# Antibody mutations against ribosomal protein uL29

The target is large ribosomal subunit protein uL29 from Ignavibacteria: MKMKEIKELTTEELKTALVENYEALTNLKFRNALKQEANPASIRNTRKTIARLLTVQKEREIKTQNN

The starting antibody Fv, numbered sequentially along each chain, is: VH: QVQLQESGPGLVKPSETLSLTCTVSGGYGSFEYFSWGWIRQPPGKGLEWIGSIFGEDNTDYNPSLKSRVTISVDTSKNQFSLKMNSMTAADTAVYYCARLNRGVEIGGKPIFTQAMKYWGQGTLVTVSS VL: QSALTQPPSVSGAPGQRVAISCTGSSAYIGADNPVHWYQQLPRTAPKLLIYGNSIRRSGVPDRFSGSQSGTSASLVITGLQPEDEADYFCQSFPSSTGVHVFGTGTKVTVL

In silico complex, binder last:
């Protein structure tokens, strides 16, 4: 997901998206561990999506606690 | 949340092919990064796994059904499908689609669970002339 | 016959403890083959309750618990409630066969 799309999610949708992308990453890792068939780009893209989701979650958390 | 919905004919004639589609909505991950399965339940009886698919072409089938089952994916429509040839009265059942968890991470370690986390509501398929 | 055997039925009064066994061979239940449990209310789809032998799915009350020992697994319901009346299925995915196997099912009746 692109950062623009992620910023349009509600906080509850953001939590759901994190859960879903961690599950996706786990599924991709299982394929890699078993048969070495994993697409490295898929794992990398999923990790990037998770990082972007965490960034937006942290920004919203700081905003509600700041000053 | 992710939702699954089965669609297809409720009545199939003996010897004909069953064709079912599962439409998936409400997810936030790429469709091809999840495992999708078909399960059936004859009325008043237990559950039987038919098969599953991961990505577009990594299929696993129940050996007792493998010769007549095909599972396929259309990622552009967020759909996956079941075709089952040579239907008989014994194939009368409620057919469910599901999203499978191939595994979970606990303490950073992957554990193979293969649990069926999300289910469709089911569709009854009756095989009758 | 199913490779995972459950009692056909168990019953209890509200507040009681019931246990459902799931037994198989070492090919189906063991250290590398965790057991999952599903609840199926009348005329509904199955719902995952417990996975990985003992991990409750989010939202499942703590009166449901699971365990595994040897070639046997158990689902325990304490403080039995009327809404717990359902069919319960165990399931495993033996790595040696790669085939999902469901138990024979247990009907829980609340008196």
């Amino acid at each position: 997901m692109k950062m623009k799309e992620i910023k349009e999610l509600t906080t509850e949708e953001l939590k759901t998206a994190l859960v879903e992308n961690y599950e996706a990453l786990t599924n991709l890792k299982f394929r890699n561990a078993l048969k070495q068939e994993a697409n490295p780009a898929s794992i990398r893209n999923t990790r990037k999506t998770i990082a972007r989701l965490l960034t937006v979650q942290k920004e919203r958390e700081i905003k509600t606690q700041n000053n | 949340q992710v939702q699954l919905q089965e669609s297809g004919p409720g009545l199939v004639k003996p010897s004909e092919t069953l064709s079912l589609t599962c439409t998936v909505s409400g997810g936030y991950g790429s469709f091809e990064y999840f495992s999708w399965g078909w399960i059936r339940q004859p009325p008043g009886k237990g559950l039987e796994w038919i098969g599953s698919i991961f990505g577009e072409d990594n299929t696993d089938y129940n050996p007792s059904l493998k010769s007549r089952v095909t599972i396929s994916v259309d990622t552009s429509k967020n759909q996956f499908s079941l075709k089952m040839n040579s239907m008989t009265a014994a194939d009368t059942a409620v057919y469910y689609c599901a999203r499978l968890n191939r595994g979970v991470e606990i303490g950073g370690k992957p554990i193979f669970t293969q649990a069926m986390k999300y289910w469709g509501q089911g569709t009854l398929v009756t095989v009758s002339s | 016959q199913s490779a995972l055997t459950q009692p056909p039925s168990v019953s209890g009064a509200p507040g009681q403890r019931v246990a459902i066994s799931c037994t198989g061979s070492s090919a189906y239940i063991g250290a590398d083959n965790p057991v999952h449990w599903y609840q199926q209310l009348p005329r509904t789809a199955p719902k995952l309750l417990i996975y990985g032998n003992s991990i409750r799915r989010s939202g499942v009350p703590d009166r449901f618990s699971g365990s595994q020992s040897g070639t046997s697994a158990s689902l325990v319901i304490t403080g039995l409630q009327p809404e717990d009346e359902a069919d319960y299925f165990c399931q495993s995915f033996p790595s040696s066969t790669g085939v999902h196997v469901f138990g024979t099912g247990t009907k829980v009746t609340v008196l």

All structures and binding effects here are computed, not measured, and may be mistaken.

## Glutamate in place of heavy-chain Gln114, leucine in place of light-chain Gly98

Neither Gln114 in CDR-H3 nor Gly98 in CDR-L3 has a steady contact with the target. The mutant ranks level with the starting design, which remains the reference. Neither new side chain finds a partner, which probably explains the tie.

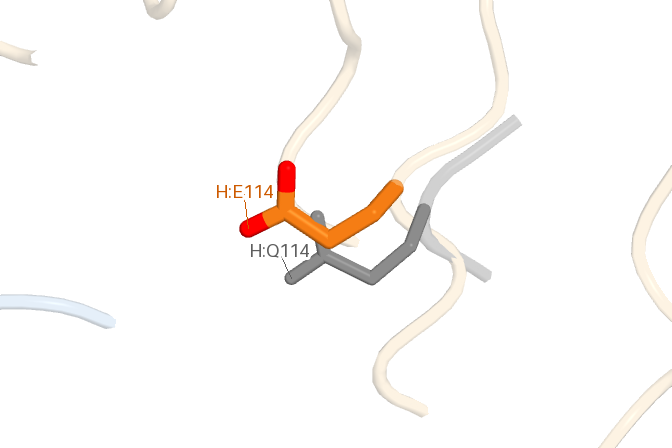
Glutamate in place of heavy-chain Gln114, with no target residue near enough to draw; close-ups show old side chains gray, new ones orange and target residues blue. Throughout, dashed lines are the polar contacts of just the one model drawn; the description keeps to bonds found in a majority of the models.

## Glutamate in place of heavy-chain Pro110, leucine in place of light-chain Pro94

Pro110 in CDR-H3 rests against target Phe30, while Pro94 in CDR-L3 makes no lasting contact. Predicted binding is essentially unchanged, and the reference stays. Glu110 also lies against Phe30 and Leu94 finds no partner, so position 110 appears to tolerate either side chain.

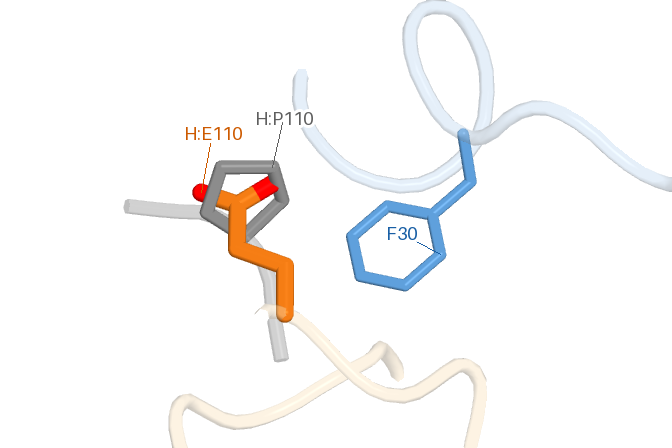
Glutamate in place of heavy-chain Pro110, with target Phe30.

## Isoleucine in place of heavy-chain Arg99, glutamate in place of heavy-chain Val104

In CDR-H3, Arg99 forms salt bridges with target Glu20 and Glu23, and Val104 grazes target Thr26 and Phe30. The mutant is a poorer predicted binder and is dropped. Its placement is too uncertain to read contacts from. Removing a positive charge and adding a negative one near an acidic patch could both hurt.

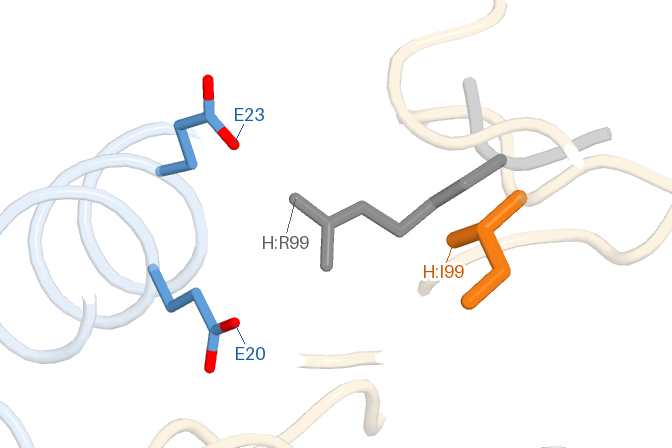
Isoleucine in place of heavy-chain Arg99, with target Glu20 and Glu23.

## Threonine in place of heavy-chain Tyr28, alanine in place of heavy-chain Ser35

In CDR-H1, Tyr28 lies across target Leu9, Glu13, Thr16 and Ala17. It hydrogen-bonds to Glu13 and has backbone hydrogen bonds with target Glu20 and Asn21. Ser35 only brushes target Asn27.

The pair is predicted to destabilize the complex greatly and is discarded. No reliable binding geometry emerges. Threonine is probably too short to replace the ring, although losing the serine hydroxyl may contribute.

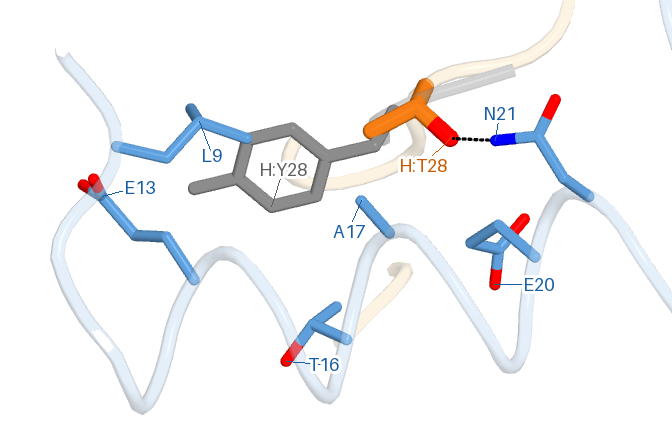
Threonine in place of heavy-chain Tyr28, with target Leu9, Glu13, Thr16, Ala17, Glu20 and Asn21.

## Leucine in place of heavy-chain Arg102, leucine in place of light-chain Gly98

Arg102 in CDR-H3 meets target Asn27 through packing and a backbone hydrogen bond, while Gly98 has no steady partner. This mutant ranks far higher and becomes the reference, carrying both leucines forward.

Leu102 merely skims target Thr26, but Leu98 now makes a hydrophobic contact with target Leu34. Heavy-chain Ser35 gains a hydrogen bond to target Asn27, and heavy-chain Asp60 a salt bridge to target Arg31. Since Leu98 made no contact while Arg102 was present, removing the long, charged arginine may let the loops settle differently.

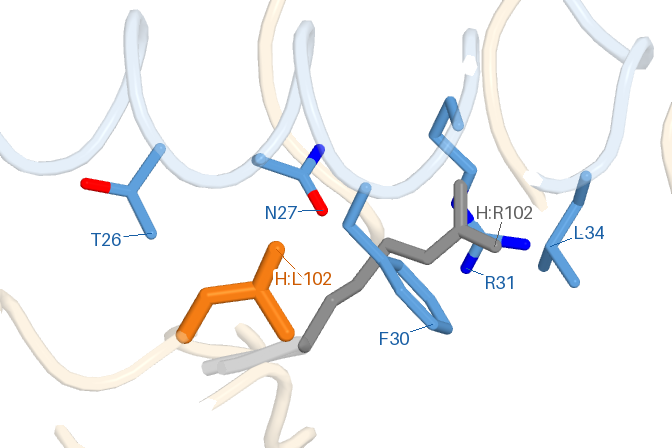
Leucine in place of heavy-chain Arg102, with target Thr26, Asn27, Phe30, Arg31 and Leu34.

## Tryptophan in place of heavy-chain Tyr28, aspartate in place of heavy-chain Gly29

Tyr28 covers the target from Leu9 to Asn21, and Gly29 lightly touches target Glu20 and Asn21. The result is a much poorer predicted binder, which is set aside. Trp28 only grazes Glu20, and Asp29 has no steady contact. The larger ring may not fit, and aspartate may be repelled by Glu20.

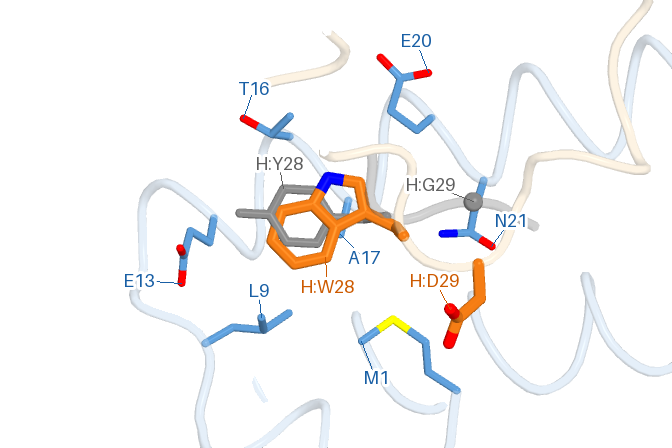
Tryptophan in place of heavy-chain Tyr28 and aspartate in place of Gly29, with target residues including Glu13, Glu20 and Asn21.

## Arginine in place of heavy-chain Gly27, phenylalanine in place of heavy-chain Tyr33

In CDR-H1, Gly27 brushes target Glu20. Tyr33 packs against target Ala24, Leu28 and Ser42, with a backbone hydrogen bond to target Asn27. The mutant ranks lower, so the reference holds.

Phe33 preserves those contacts. Arg27 edges toward target Leu9 and Glu13, both of which heavy-chain Tyr28 loses, suggesting that the arginine disturbs its neighbour.

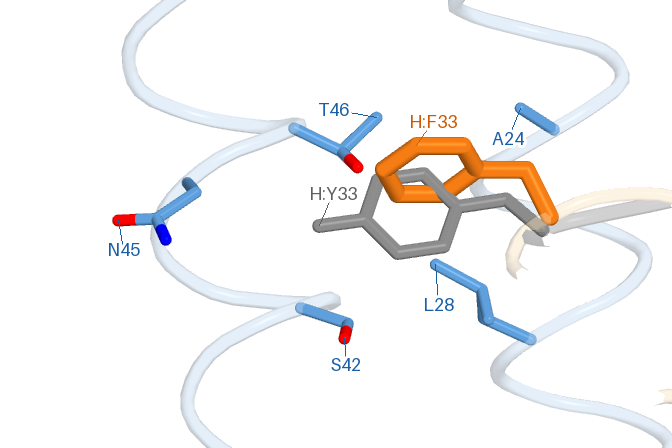
Phenylalanine in place of heavy-chain Tyr33, with target Ala24, Leu28, Ser42, Asn45 and Thr46.

## Tryptophan in place of heavy-chain Tyr33, tyrosine in place of heavy-chain Phe54

Tyr33 and the CDR-H2 residue Phe54 both touch target Leu28, and Phe54 also lies against target Arg31. A large destabilization is predicted, and neither mutation is kept. Trp33 retains the old contacts, but Tyr54 loses Leu28, and heavy-chain Tyr28 loses its hydrogen bond to target Glu13. Enlarging both rings may crowd their shared surface.

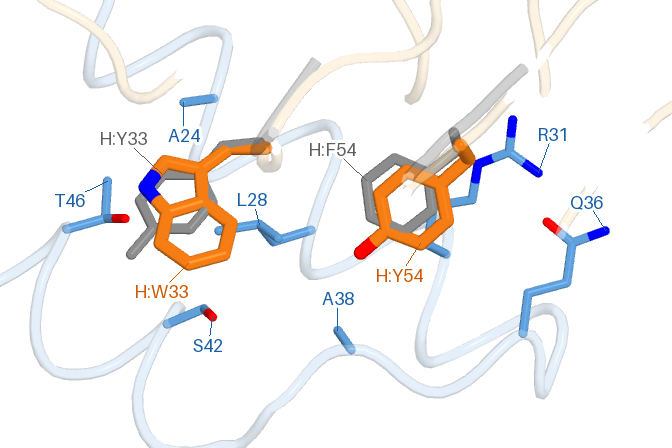
Tryptophan in place of heavy-chain Tyr33 and tyrosine in place of Phe54, with target residues including Ala24, Leu28 and Arg31.

## Tyrosine in place of heavy-chain Leu102, glutamate in place of heavy-chain Pro110

Leu102 skims target Thr26, and Pro110 has no steady contact in this reference. The ranking hardly moves, and the reference is retained. Tyr102 brushes target Glu23 and Thr26, and Glu110 grazes target Lys29, contacts probably too slight to matter.

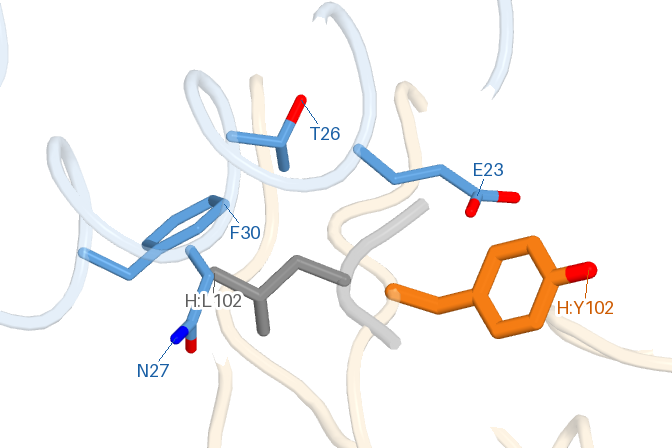
Tyrosine in place of heavy-chain Leu102, with target Glu23, Thr26, Asn27 and Phe30.

## Methionine in place of heavy-chain Tyr28, arginine in place of heavy-chain Gly29

Tyr28 supplies broad packing and the hydrogen bond to target Glu13, while Gly29 sits close to target Glu20 and Asn21. The mutant ranks far lower and is abandoned. Met28 just reaches Glu20, and Arg29 finds no partner despite the nearby acid. Flexible methionine seems a poor substitute for a flat ring with a hydroxyl, though losing glycine may also strain the loop.

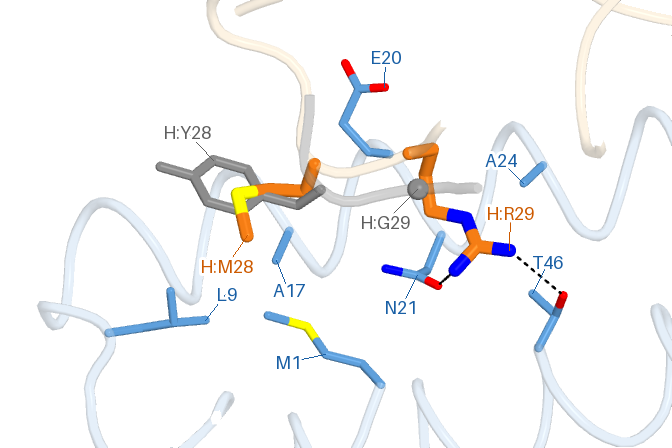
Methionine in place of heavy-chain Tyr28 and arginine in place of Gly29, with target residues including Leu9, Ala17, Glu20 and Asn21.

## Leucine in place of heavy-chain Gly27, leucine in place of heavy-chain Phe54

Gly27 lightly touches target Glu20, and Phe54 spans target Leu28 and Arg31. These mutations are predicted to destabilize the complex strongly and are not kept. Leu27 makes no steady contact, Leu54 retains only Arg31, and heavy-chain Tyr28 loses its backbone hydrogen bond with Glu20. Either a distorted CDR-H1 or the missing aromatic ring could be responsible.

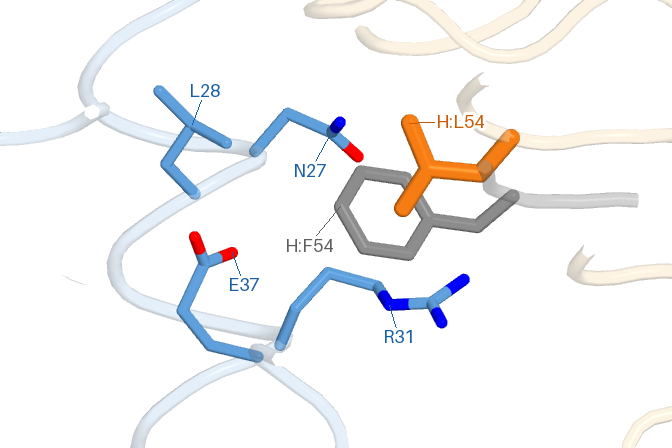
Leucine in place of heavy-chain Phe54, with target Asn27, Leu28, Arg31 and Glu37.

## Tyrosine in place of heavy-chain Leu102, serine in place of light-chain Leu98

Leu102 is barely in reach of target Thr26, whereas Leu98 packs against target Leu34. The mutant is a poorer predicted binder, leaving the reference in place.

Tyr102 now lies against target Asn27 and Arg31, and Ser98 loses Leu34. The heavy-chain Ser35 hydrogen bond to Asn27 and Asp60 salt bridge to Arg31 also disappear. Tyr102 was tolerated earlier alongside Leu98, so the small, polar serine is the likelier cause.

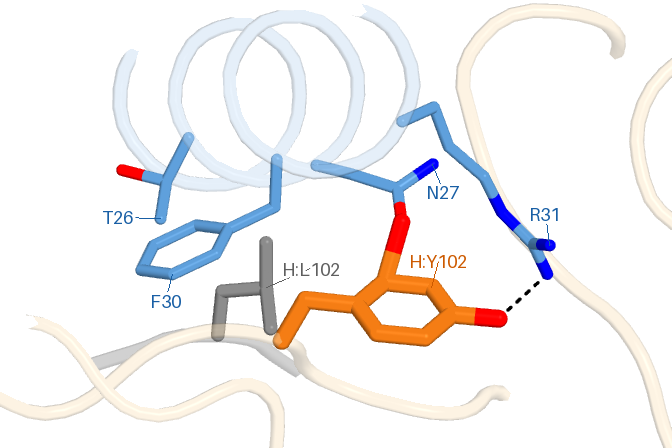
Tyrosine in place of heavy-chain Leu102, with target Thr26, Asn27, Phe30 and Arg31.

## Tyrosine in place of heavy-chain Gly29, methionine in place of heavy-chain Tyr33

Gly29 grazes target Glu20 and Asn21, and the Tyr33 ring contacts target Ala24, Leu28 and Ser42. Ranking far below the reference, this mutant goes no further. Tyr29 packs against Glu20, but Met33 loses Ser42, and heavy-chain Ser35 loses its bond to target Asn27. Every Gly29 replacement so far has fared badly, hinting that the loop needs glycine, although each came with another mutation.

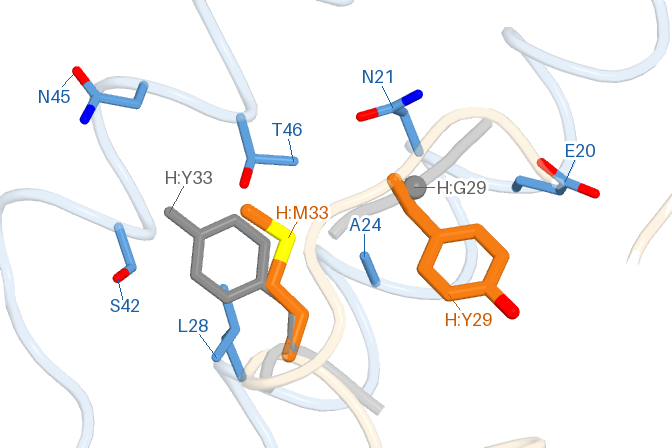
Methionine in place of heavy-chain Tyr33 and tyrosine in place of Gly29, with target residues including Glu20, Ala24, Leu28 and Ser42.

## Tyrosine in place of heavy-chain Asn101, leucine in place of heavy-chain Phe112

In CDR-H3, Asn101 brushes target Glu23, and Phe112 rests on target Lys29 and Phe30. The mutant is a far poorer predicted binder and is dropped. Tyr101 packs against Glu23, while Leu112 shifts to target Leu34, and heavy-chain Ser35 and Asp60 lose their bonds to target Asn27 and Arg31, respectively. Lost aromatic packing on Phe30 is a plausible cause, but the bulk of Tyr101 may also displace the loop.

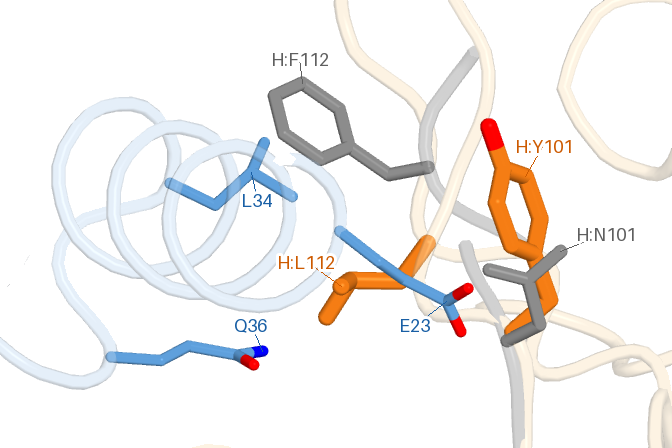
Leucine in place of heavy-chain Phe112 and tyrosine in place of Asn101, with the old binder overlaid on the new pose and target Glu23, Leu34 and Gln36.

## Glutamate in place of heavy-chain Pro110, glutamate in place of heavy-chain Gln114

Pro110 has no steady partner, while Gln114 lies against target Phe30 in this reference. Together the mutations are predicted to stabilize the complex, and this mutant becomes the reference.

Glu110 packs against Phe30, and Glu114 forms a salt bridge with target Arg31. Each glutamate appeared earlier in mutants that tied, so context seems to matter. The rearrangement accompanying the two leucines may have brought position 114 within reach of Arg31, though neither glutamate can be credited alone.

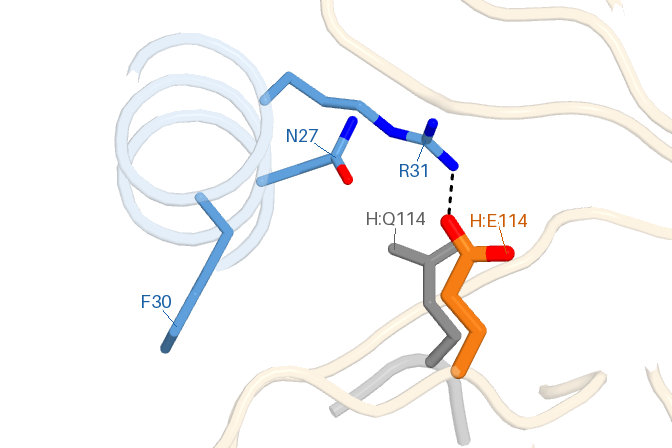
Glutamate in place of heavy-chain Gln114, with target Asn27, Phe30 and Arg31.

## Isoleucine in place of heavy-chain Ser35, aspartate in place of heavy-chain Phe54

Ser35 hydrogen-bonds to target Asn27 and Arg31, and Phe54 contacts target Leu28, Arg31, Gln36 and Glu37. The mutant ranks much lower, and the reference stands. Ile35 has no hydroxyl and only brushes Asn27, while Asp54 keeps just a salt bridge to Arg31. That charge pair apparently cannot repay the lost packing and hydrogen bonds.

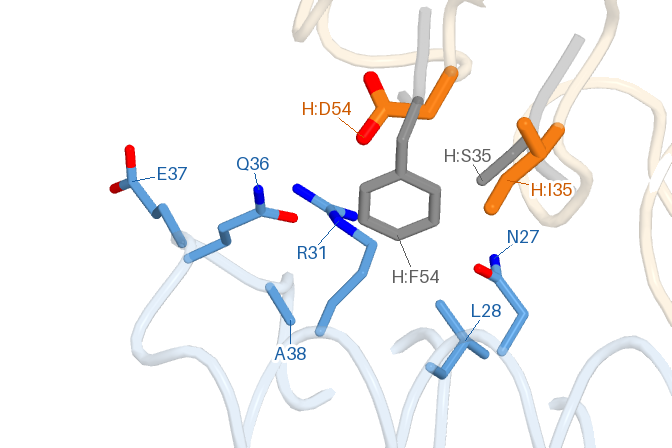
Aspartate in place of heavy-chain Phe54 and isoleucine in place of Ser35, with target residues including Asn27, Leu28, Arg31, Gln36 and Glu37.

## The resulting design and the target's preferences

The best design carries heavy-chain Leu102, Glu110 and Glu114 with light-chain Leu98. It ranks far above the start and has a confidently predicted interface.

Its sequence is: VH: QVQLQESGPGLVKPSETLSLTCTVSGGYGSFEYFSWGWIRQPPGKGLEWIGSIFGEDNTDYNPSLKSRVTISVDTSKNQFSLKMNSMTAADTAVYYCARLNLGVEIGGKEIFTEAMKYWGQGTLVTVSS VL: QSALTQPPSVSGAPGQRVAISCTGSSAYIGADNPVHWYQQLPRTAPKLLIYGNSIRRSGVPDRFSGSQSGTSASLVITGLQPEDEADYFCQSFPSSTLVHVFGTGTKVTVL

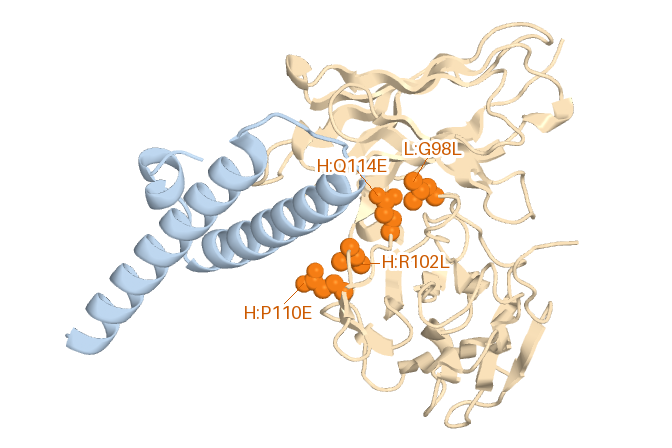
The final complex, with the target pale blue, the binder pale orange and side chains that differ from the start as orange spheres.

The predictions favor aromatic heavy-chain residues along the target's helical surface: Tyr28 over Leu9 to Asn21, Tyr33 and Phe54 around Leu28, and Phe112 on Phe30. They also favor a hydrophobic light-chain Leu98 against target Leu34.

The preferred polar contacts are complementary. Heavy-chain Arg99 and Lys117 pair with target Glu23, heavy-chain Glu114 pairs with target Arg31, and the small hydroxyl side chain of heavy-chain Ser35 bonds to Asn27 and Arg31. Heavy-chain positions 102 and 110 look more permissive, with leucine or tyrosine suiting 102 and glutamate or proline suiting 110.

In the heavy chain, the predictions argue against restoring Arg102, removing the charge of Arg99, adding side chains at Gly27 or Gly29, and enlarging or removing the aromatic rings. Because the mutations came in pairs, these preferences for individual positions remain inferences.